Mutating an antibody Fv against a DUF4157 domain-containing protein

The target was a DUF4157 domain-containing protein from a Gemmatimonadota bacterium: MTLIGRAVDLVFGRRIEPPKHLPAEAVPEGVVLREGRLVPAIGGMLARMRGPAAAVTLRRTIVVYPGVRLTERLLAHELAHVRQWQADPLFPVRYSVETLRRGYRGNRYERQAREEETSPTHSRGPEKTL

The starting Fv, with each chain numbered sequentially, was: VH: EVQLVESGPALVKPTQTLTLTCSFSGFSLSTSALDISWIRQPPGKALEWLALINLNDEDDYITYSSSLKTRLTISKDTSKSQVVLTMTNMDPVDTATYYCAREVVLDRNGLEIIDLWGRGTLVTVSS VL: QPVLTQPPSASGTPGQRVTISCSGSSSNILLGLVSWYQQVPGTAPKLLIYGNNNRPSGVPDRFSGSKSATSASLAISGLQSEDEADYYCAAEDIFSASPRVFGGGTKLTVL

Co-folded model of the target and the binder:
Amino acid sequence: MTLIGRAVDLVFGRRIEPPKHLPAEAVPEGVVLREGRLVPAIGGMLARMRGPAAAVTLRRTIVVYPGVRLTERLLAHELAHVRQWQADPLFPVRYSVETLRRGYRGNRYERQAREEETSPTHSRGPEKTL
Amino acid sequence: EVQLVESGPALVKPTQTLTLTCSFSGFSLSTSALDISWIRQPPGKALEWLALINLNDEDDYITYSSSLKTRLTISKDTSKSQVVLTMTNMDPVDTATYYCAREVVLDRNGLEIIDLWGRGTLVTVSS
Amino acid sequence: QPVLTQPPSASGTPGQRVTISCSGSSSNILLGLVSWYQQVPGTAPKLLIYGNNNRPSGVPDRFSGSKSATSASLAISGLQSEDEADYYCAAEDIFSASPRVFGGGTKLTVL
């Protein structure tokens, strides 16, 4: 195994397979799941949580904190962040500014991700954008 | 159908407090991140953004213009479908058309845009 | 004084292409997202362009937006008499507590 591969695992956690309790197509192609402590701990600290975040999305990689069950709701939330990263290369900067303006819960990107948790997107037809 | 209607006094004396109400109708609060903002335009001058409040969620997520934040208060009453802006210590330079506007977060990008404006209400501040 | 600078007026003849400029700074136009609004006198403003260059449903494709460095531009091709209106640019400001700044508006006359 490469030194780069070991360094990636130390920082971002080890790559994991999609959990069996999720539908086979629940994780889109090109999205990588990892399990690790460091990234969620930093995310929790930046969001002023009492502990690590359950998961953190970096581009197309979702890093899940060890022991957290990756439910359909949590996955939908993090996939919204994958789409936000894909739409805008400055997303992390805009996310940070938004958090400073409105706090973590009022952040428009977090509000949008929470909408994905409660919307049955698997049962909807194509949604018209503005 | 989807409407925003501003109401409030047309004339205010200097030092008085202005209270403006935005009445909204024709859209659901339960499924999208929706905000109401207030924007003003003095005659012949640029639009100036004032304040913003979320419509959905029980908590209030408020942002004020940094230059005016000590004079502004925004609140909502979703049972009446209203957002209220209060601006203290009015001065003749505050004469403007005041608009309420709906801001929405677009589905795929998380972009927040103004997709609907009210017609505006002119407020004149003079002795 | 408007934070974003637009020419106070513009004009063109039917069928021609007209551009309206909007000048700002690094914290708004360069790094933020630009939108454009049309206001026919006596009516509410209407969204024309968002996210620099996207058209909402119902806006003709002869309207287009672009940006380069700290400047943005609205282009109207195939100019029509109903395009006579006031046009405003706006930008998100990525480093400010005030999330939106506006231009002073451009009155477009169709000759």

Every structure and every statement about binding here is a prediction from a modelled interface, not a measurement.

The first trial was light P56L+P99T, in CDR-L2 and CDR-L3. The starting design could not be placed reliably on the target, so neither proline had known contacts. Predicted binding was reduced, and the start remained the parent. The variant had no reliable pose either. Prolines restrain loops, so removing them may have cost some order.

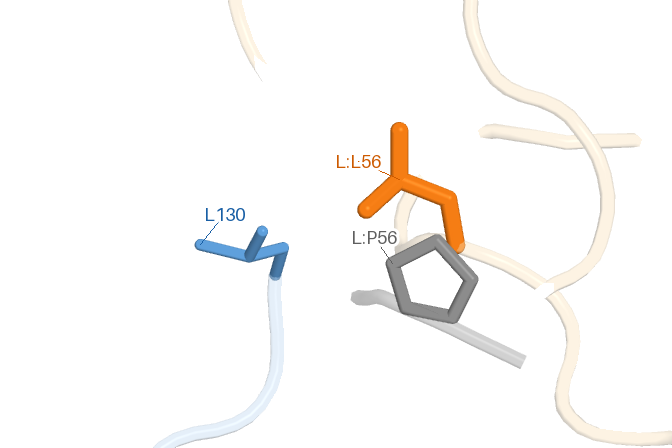
Light P56L is shown with target L130, the old side chain in gray, the new one in orange and the target in blue. The close-ups each come from a single predicted structure, whose polar contacts are dashed; the discussion ignores those that don't recur across predictions.

Trial 2, heavy Y61F, removed the hydroxyl from a CDR-H2 tyrosine whose partners were likewise unknown. Predicted binding was essentially unchanged, and the mutation was not kept. With the pose still uncertain, this suggested only that the hydroxyl mattered little in that parent.

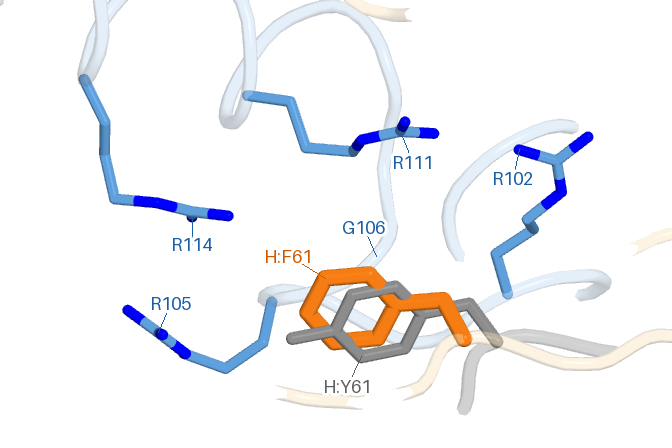
Heavy Y61F is shown with target R102, R105, G106, R111 and R114.

Trial 3, heavy L106V + light E92Q, shortened a CDR-H3 leucine and neutralized a CDR-L3 glutamate, neither with assignable contacts. Computed binding went down, and the parent stayed. No dependable pose emerged to show which mutation was responsible.

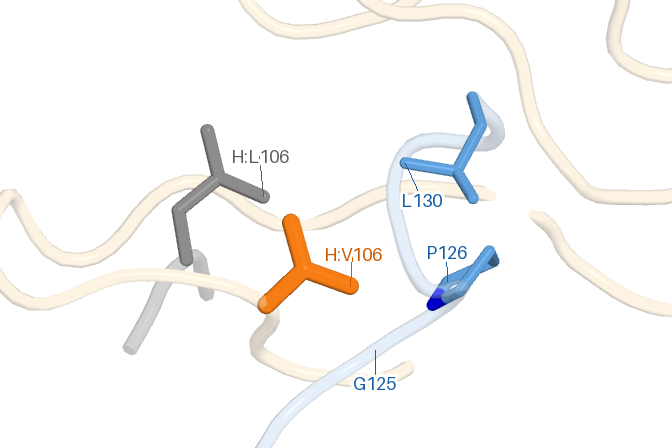
Heavy L106V is shown with target G125, P126 and L130.

Trial 4, light L31Y+F95L, added an aromatic ring to CDR-L1 and removed one from CDR-L3, again at positions without known contacts. Predicted binding was improved, and this became the parent. The Fv now had a defined pose, in which light Y31 lay against target L90 and made a backbone hydrogen bond with target R94, while light L95 grazed target R101. The tyrosine may have offered the target leucine a broader nonpolar face, but neither mutation was tested alone.

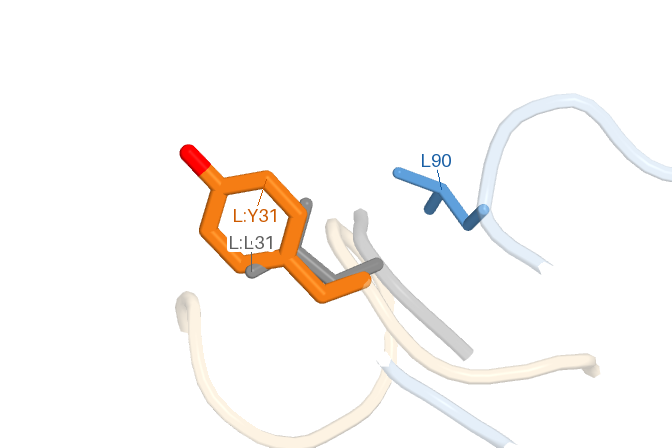
Light L31Y is shown with target L90.

Trial 5 was heavy T31E+L111R. Heavy T31, in CDR-H1, had brushed target E115 and R124, while heavy L111, in CDR-H3, had no consistent partner. The pair was predicted to impair binding severely and was dropped. The pose became unreliable. Charge repulsion was a plausible cause, since a glutamate went in near target E115 and an arginine was presented to a site already rich in arginines.

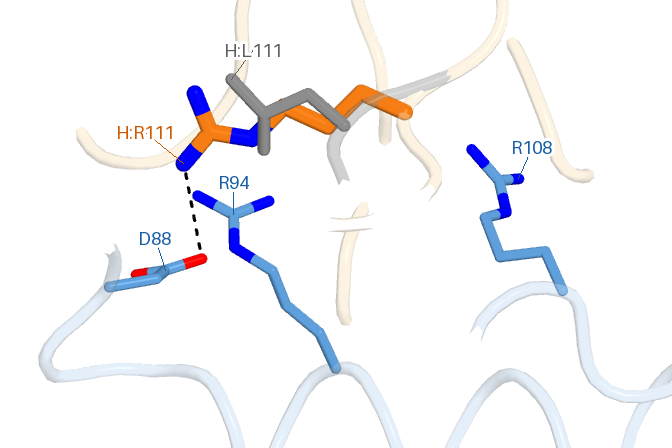
Heavy L111R is shown with target D88, R94 and R108.

Trial 6, heavy S32A + light S96D, replaced two serines that made backbone hydrogen bonds, the first from CDR-H1 to target E115 and the second from CDR-L3 to target R101. Computed binding stayed about level, and the parent was retained. Both bonds survived, suggesting that neither depended on the serine side chain. The aspartate gained no salt bridge.

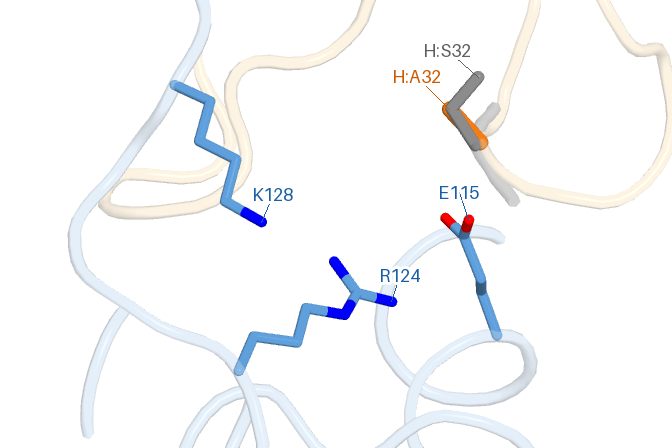
Heavy S32A is shown with target E115, R124 and K128.

Trial 7, light I94D, changed a CDR-L3 isoleucine that rested against target V97. Predicted binding was greatly reduced, so the isoleucine stayed. The variant could not be placed with confidence. Aspartate probably removed a hydrophobic contact and put a charge beside a valine that could not compensate for lost hydration.

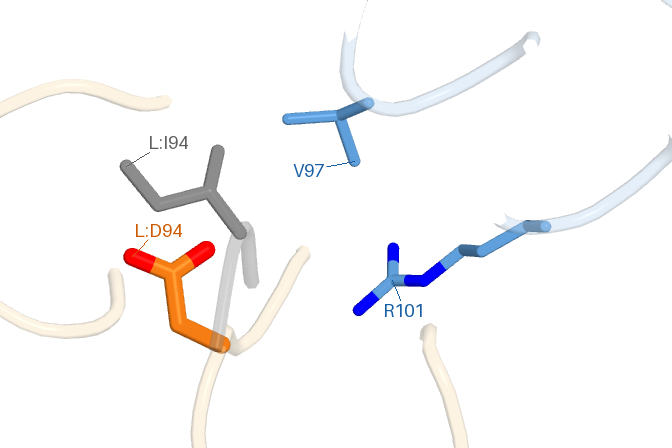
Light I94D, laid onto the parent's pose, is shown with target V97 and R101.

Trial 8 was heavy D59Y+L111I. Heavy D59, in CDR-H2, had made marginal contact with target R105, and heavy L111 had no persistent contact. Computed binding went down sharply, and neither mutation was kept. No reliable pose remained. Losing an acid near a basic surface may have mattered, as may a change in CDR-H3 shape, but the parent's sparse contacts did not explain so large an effect.

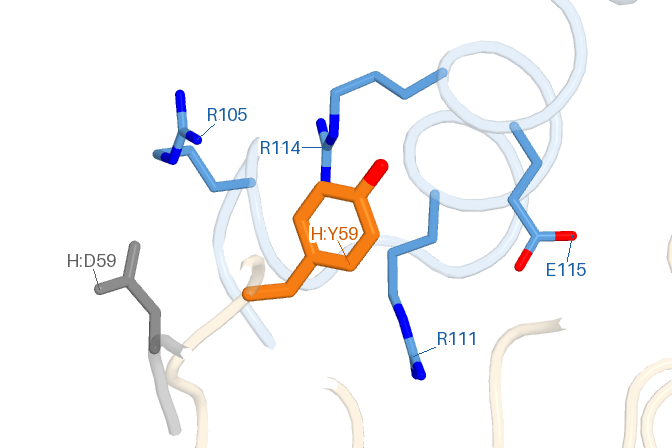
Heavy D59Y is shown with target R105, R111, R114 and E115.

Trial 9 combined heavy N109L + light D93E. The CDR-H3 asparagine had lightly touched target A87 and Y109, and the CDR-L3 aspartate had a backbone hydrogen bond with target R101. The combination was expected to hurt binding and was set aside. Its pose was uncertain. Short polar side chains often stabilize turns, so either replacement could have disturbed its loop.

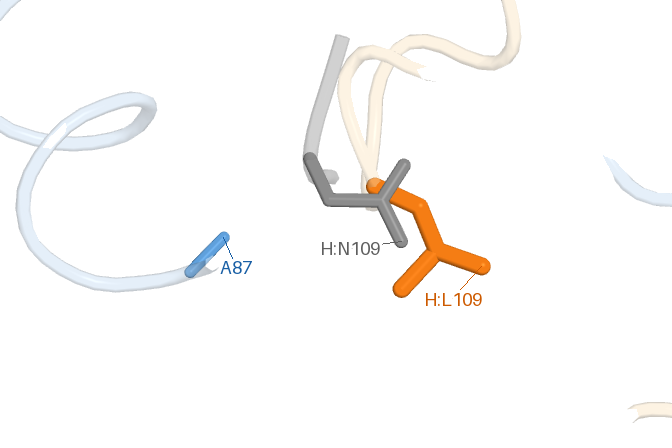
Heavy N109L is shown with target A87.

Trial 10 was heavy Y61W. In this parent, the tyrosine lay against target R105, G106 and R111 and made a backbone hydrogen bond with target R102. Predicted binding was reduced, and tyrosine was retained. The variant lacked a trustworthy pose, perhaps because the larger indole did not fit the space over the target glycine and between the arginines.

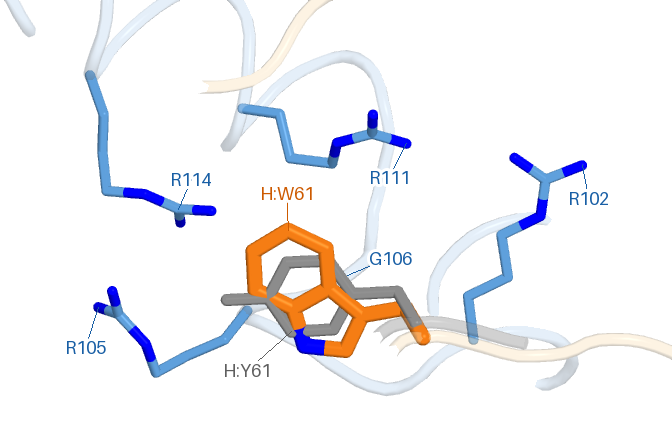
Heavy Y61W is shown with target R102, R105, G106, R111 and R114.

Trial 11, heavy A33L, enlarged a CDR-H1 alanine that touched target R111 and had a backbone hydrogen bond with target E115. Computed binding went up markedly, making this the parent. The leucine no longer showed that bond but nestled against target R111, Q112 and E115. Although polar at their tips, these residues have nonpolar stems, which leucine probably covered better than a methyl group could.

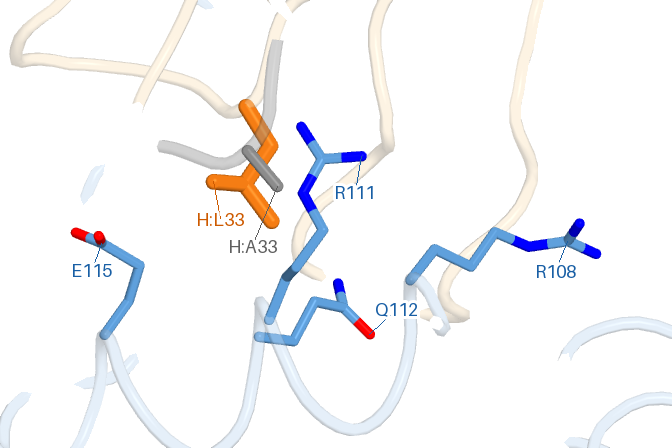
Heavy A33L is shown with target R108, R111, Q112 and E115.

Trial 12 was heavy G110N + light S96Y. The CDR-H3 glycine had a backbone hydrogen bond with target R108, and the serine now only skimmed target R101. Predicted binding fell steeply, and the parent stood. The asparagine kept that bond, contacted target Y109 and hydrogen-bonded to target Q112, while the tyrosine still only skimmed target R101. Elsewhere, heavy L33 lost its contact with target E115, and heavy L106 lost its backbone hydrogen bond with target Q112. Making room for a side chain at heavy 110 may have displaced more valuable contacts than it added.

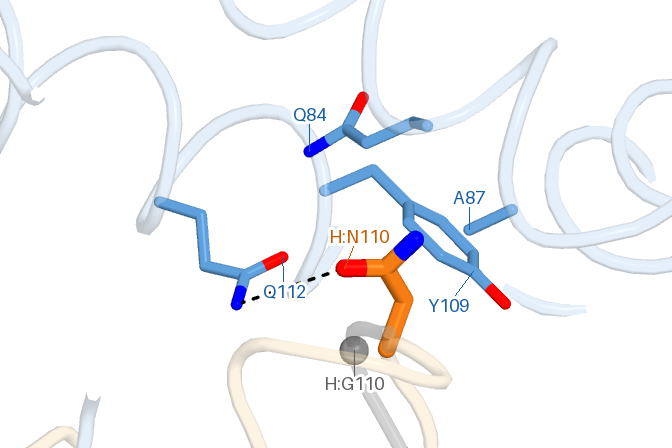
Heavy G110N is shown with target Q84, A87, Y109 and Q112.

Trial 13, heavy L33A + light P99R, replaced the leucine lying on target R111, Q112 and E115 and a proline lying on target R101. It was predicted to impair binding strongly and was discarded. The alanine reached only target R111. Light R99 formed a salt bridge with target E98 but sat near the like charges of target R102 and R108. New backbone hydrogen bonds from heavy S32 and L34, and a salt bridge between heavy D57 and target R114, did not compensate. Given trial 11, losing the leucine probably accounted for much of the drop, with repulsion possibly adding to it.

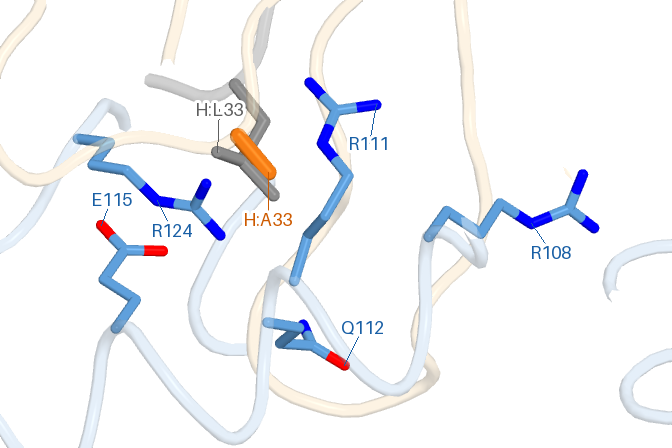
Heavy L33A is shown with target R108, R111, Q112, E115 and R124.

Trial 14 was heavy Y61F + light Y31R. Heavy Y61 still engaged target R102, R105, G106 and R111, while light Y31 leaned on target V93 and R94, with a backbone hydrogen bond to the latter. Computed binding dropped far below the parent's, and both tyrosines stayed. The variant had no dependable pose. Arginine beside target R94 was the likelier cause, since heavy Y61F alone had been neutral, although that test used a parent with no reliable pose.

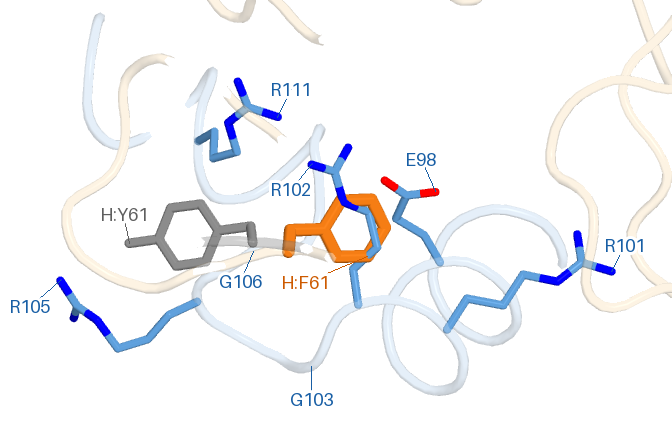
Heavy Y61F, laid onto the parent's pose, is shown with target E98, R101, R102, G103, R105, G106 and R111.

Trial 15 was heavy V105L+E112Q, both in CDR-H3. The valine had contacted target R108 and Q112, and the glutamate had lain against target R108, close to the like charge of target E98. The pair was expected to help binding and was carried forward. Leucine kept the valine's partners, while glutamine made only glancing contact with target R102 and R108. Heavy Y61 also gained packing against target R102, and heavy D107 against target K128. Relief of repulsion between the acids, a better fit by leucine, or both could explain the gain.

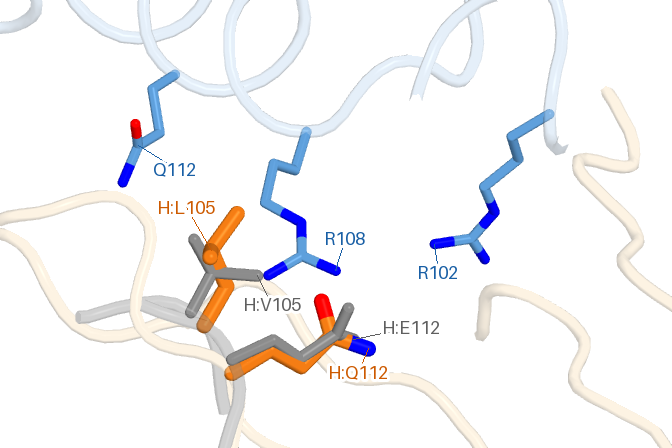
Heavy V105L+E112Q is shown with target R102, R108 and Q112.

Trial 16 was heavy L33Y+L106T. Heavy L33 had covered target R111, Q112 and E115, and heavy L106 had a backbone hydrogen bond with target Q112. Predicted binding was much reduced, and the parent was kept. The tyrosine merely brushed target R111 and E115, as the threonine did target Q112 and L130. Both packing contacts gained in trial 15 disappeared, along with a backbone hydrogen bond between heavy T31 and target K128. The ring may have been too bulky where leucine had fitted, though the threonine could also have contributed.

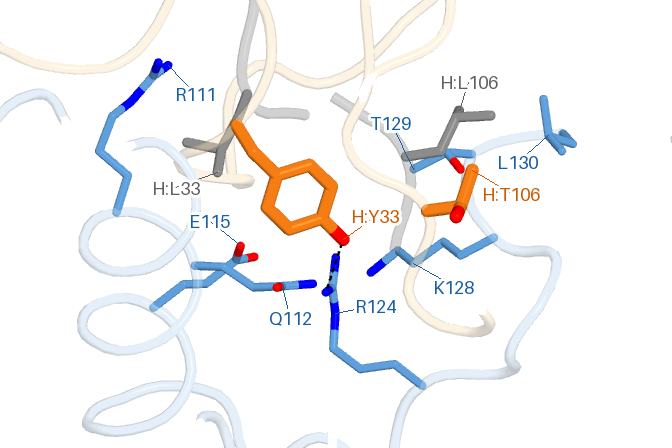
Heavy L33Y+L106T is shown with target R111, Q112, E115, R124, K128, T129 and L130.

Trial 17 was heavy V104T+L106V, in CDR-H3. Heavy V104 had no lasting target contact, and heavy L106 had its backbone hydrogen bond with target Q112. Computed binding went up, and both mutations were kept. Neither new residue held a steady contact, but heavy D107 took over the backbone bond with target Q112, and heavy R108 gained a salt bridge with target E116 despite approaching target R83. Heavy T31 and D107 let go of target K128, and heavy R108 left target E127. The benefit therefore seemed indirect, through a shift of the loop. Heavy L106V had also featured in trial 3, where the different parent or the accompanying light E92Q may explain the opposite result.

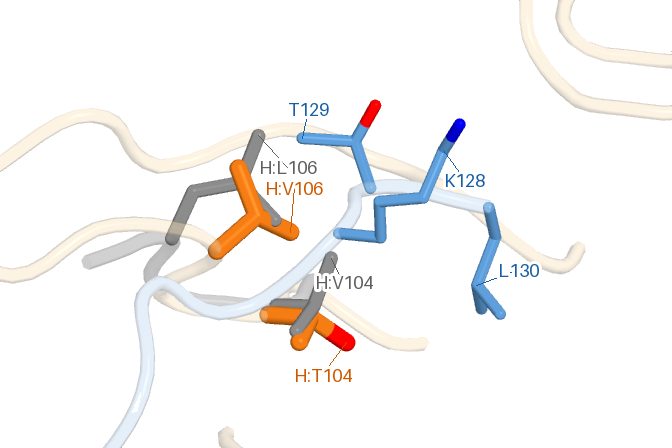
Heavy V104T+L106V is shown with target K128, T129 and L130.

The best design carried heavy A33L+V104T+V105L+L106V+E112Q and light L31Y+F95L. Its interface was modelled with confidence, and its predicted binding was greatly improved over the start.

Its sequence was: VH: EVQLVESGPALVKPTQTLTLTCSFSGFSLSTSLLDISWIRQPPGKALEWLALINLNDEDDYITYSSSLKTRLTISKDTSKSQVVLTMTNMDPVDTATYYCARETLVDRNGLQIIDLWGRGTLVTVSS VL: QPVLTQPPSASGTPGQRVTISCSGSSSNILYGLVSWYQQVPGTAPKLLIYGNNNRPSGVPDRFSGSKSATSASLAISGLQSEDEADYYCAAEDILSASPRVFGGGTKLTVL

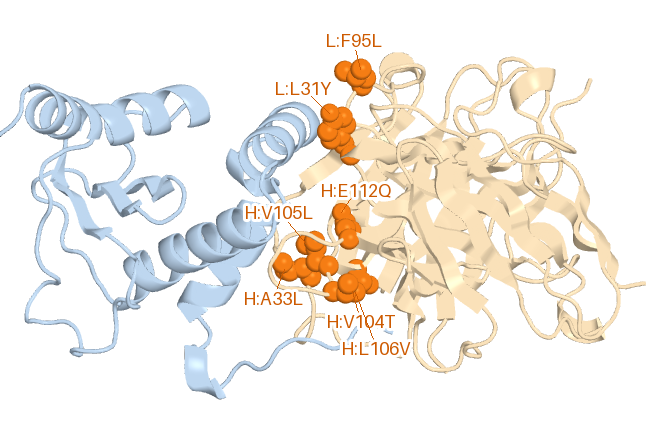
The whole final complex is shown with the target in pale blue, the binder in pale orange and the side chains that differ from the start as orange spheres.

Overall, the predictions favored well-sized nonpolar side chains against this helical, arginine-rich site. The clearest case was leucine at heavy 33, lying across target R111, Q112 and E115. Single mutations also supported tyrosine over tryptophan at heavy 61, and isoleucine over aspartate at light 94, against target V97. Tyrosine at light 31, leucine at heavy 105 and neutral glutamine at heavy 112 were favored too, though only in paired mutations.

In the final model, charges with direct partners complemented this packing: heavy D35 bridged to target R102 and R111, light E92 to target R108, and heavy R108 to target E116. None was tested alone. Backbone hydrogen bonds tied heavy D107 and G110 to target Q112, and light D93 and S96 to target R101, against which light P99 also rested. The predictions favored keeping these contacts and avoiding a charge at light 94 or a larger ring at heavy 61. Less directly, they argued against an aromatic at heavy 33, replacing the glycine at heavy 110, acids beside target E98 or E115, and new arginines facing the target's own.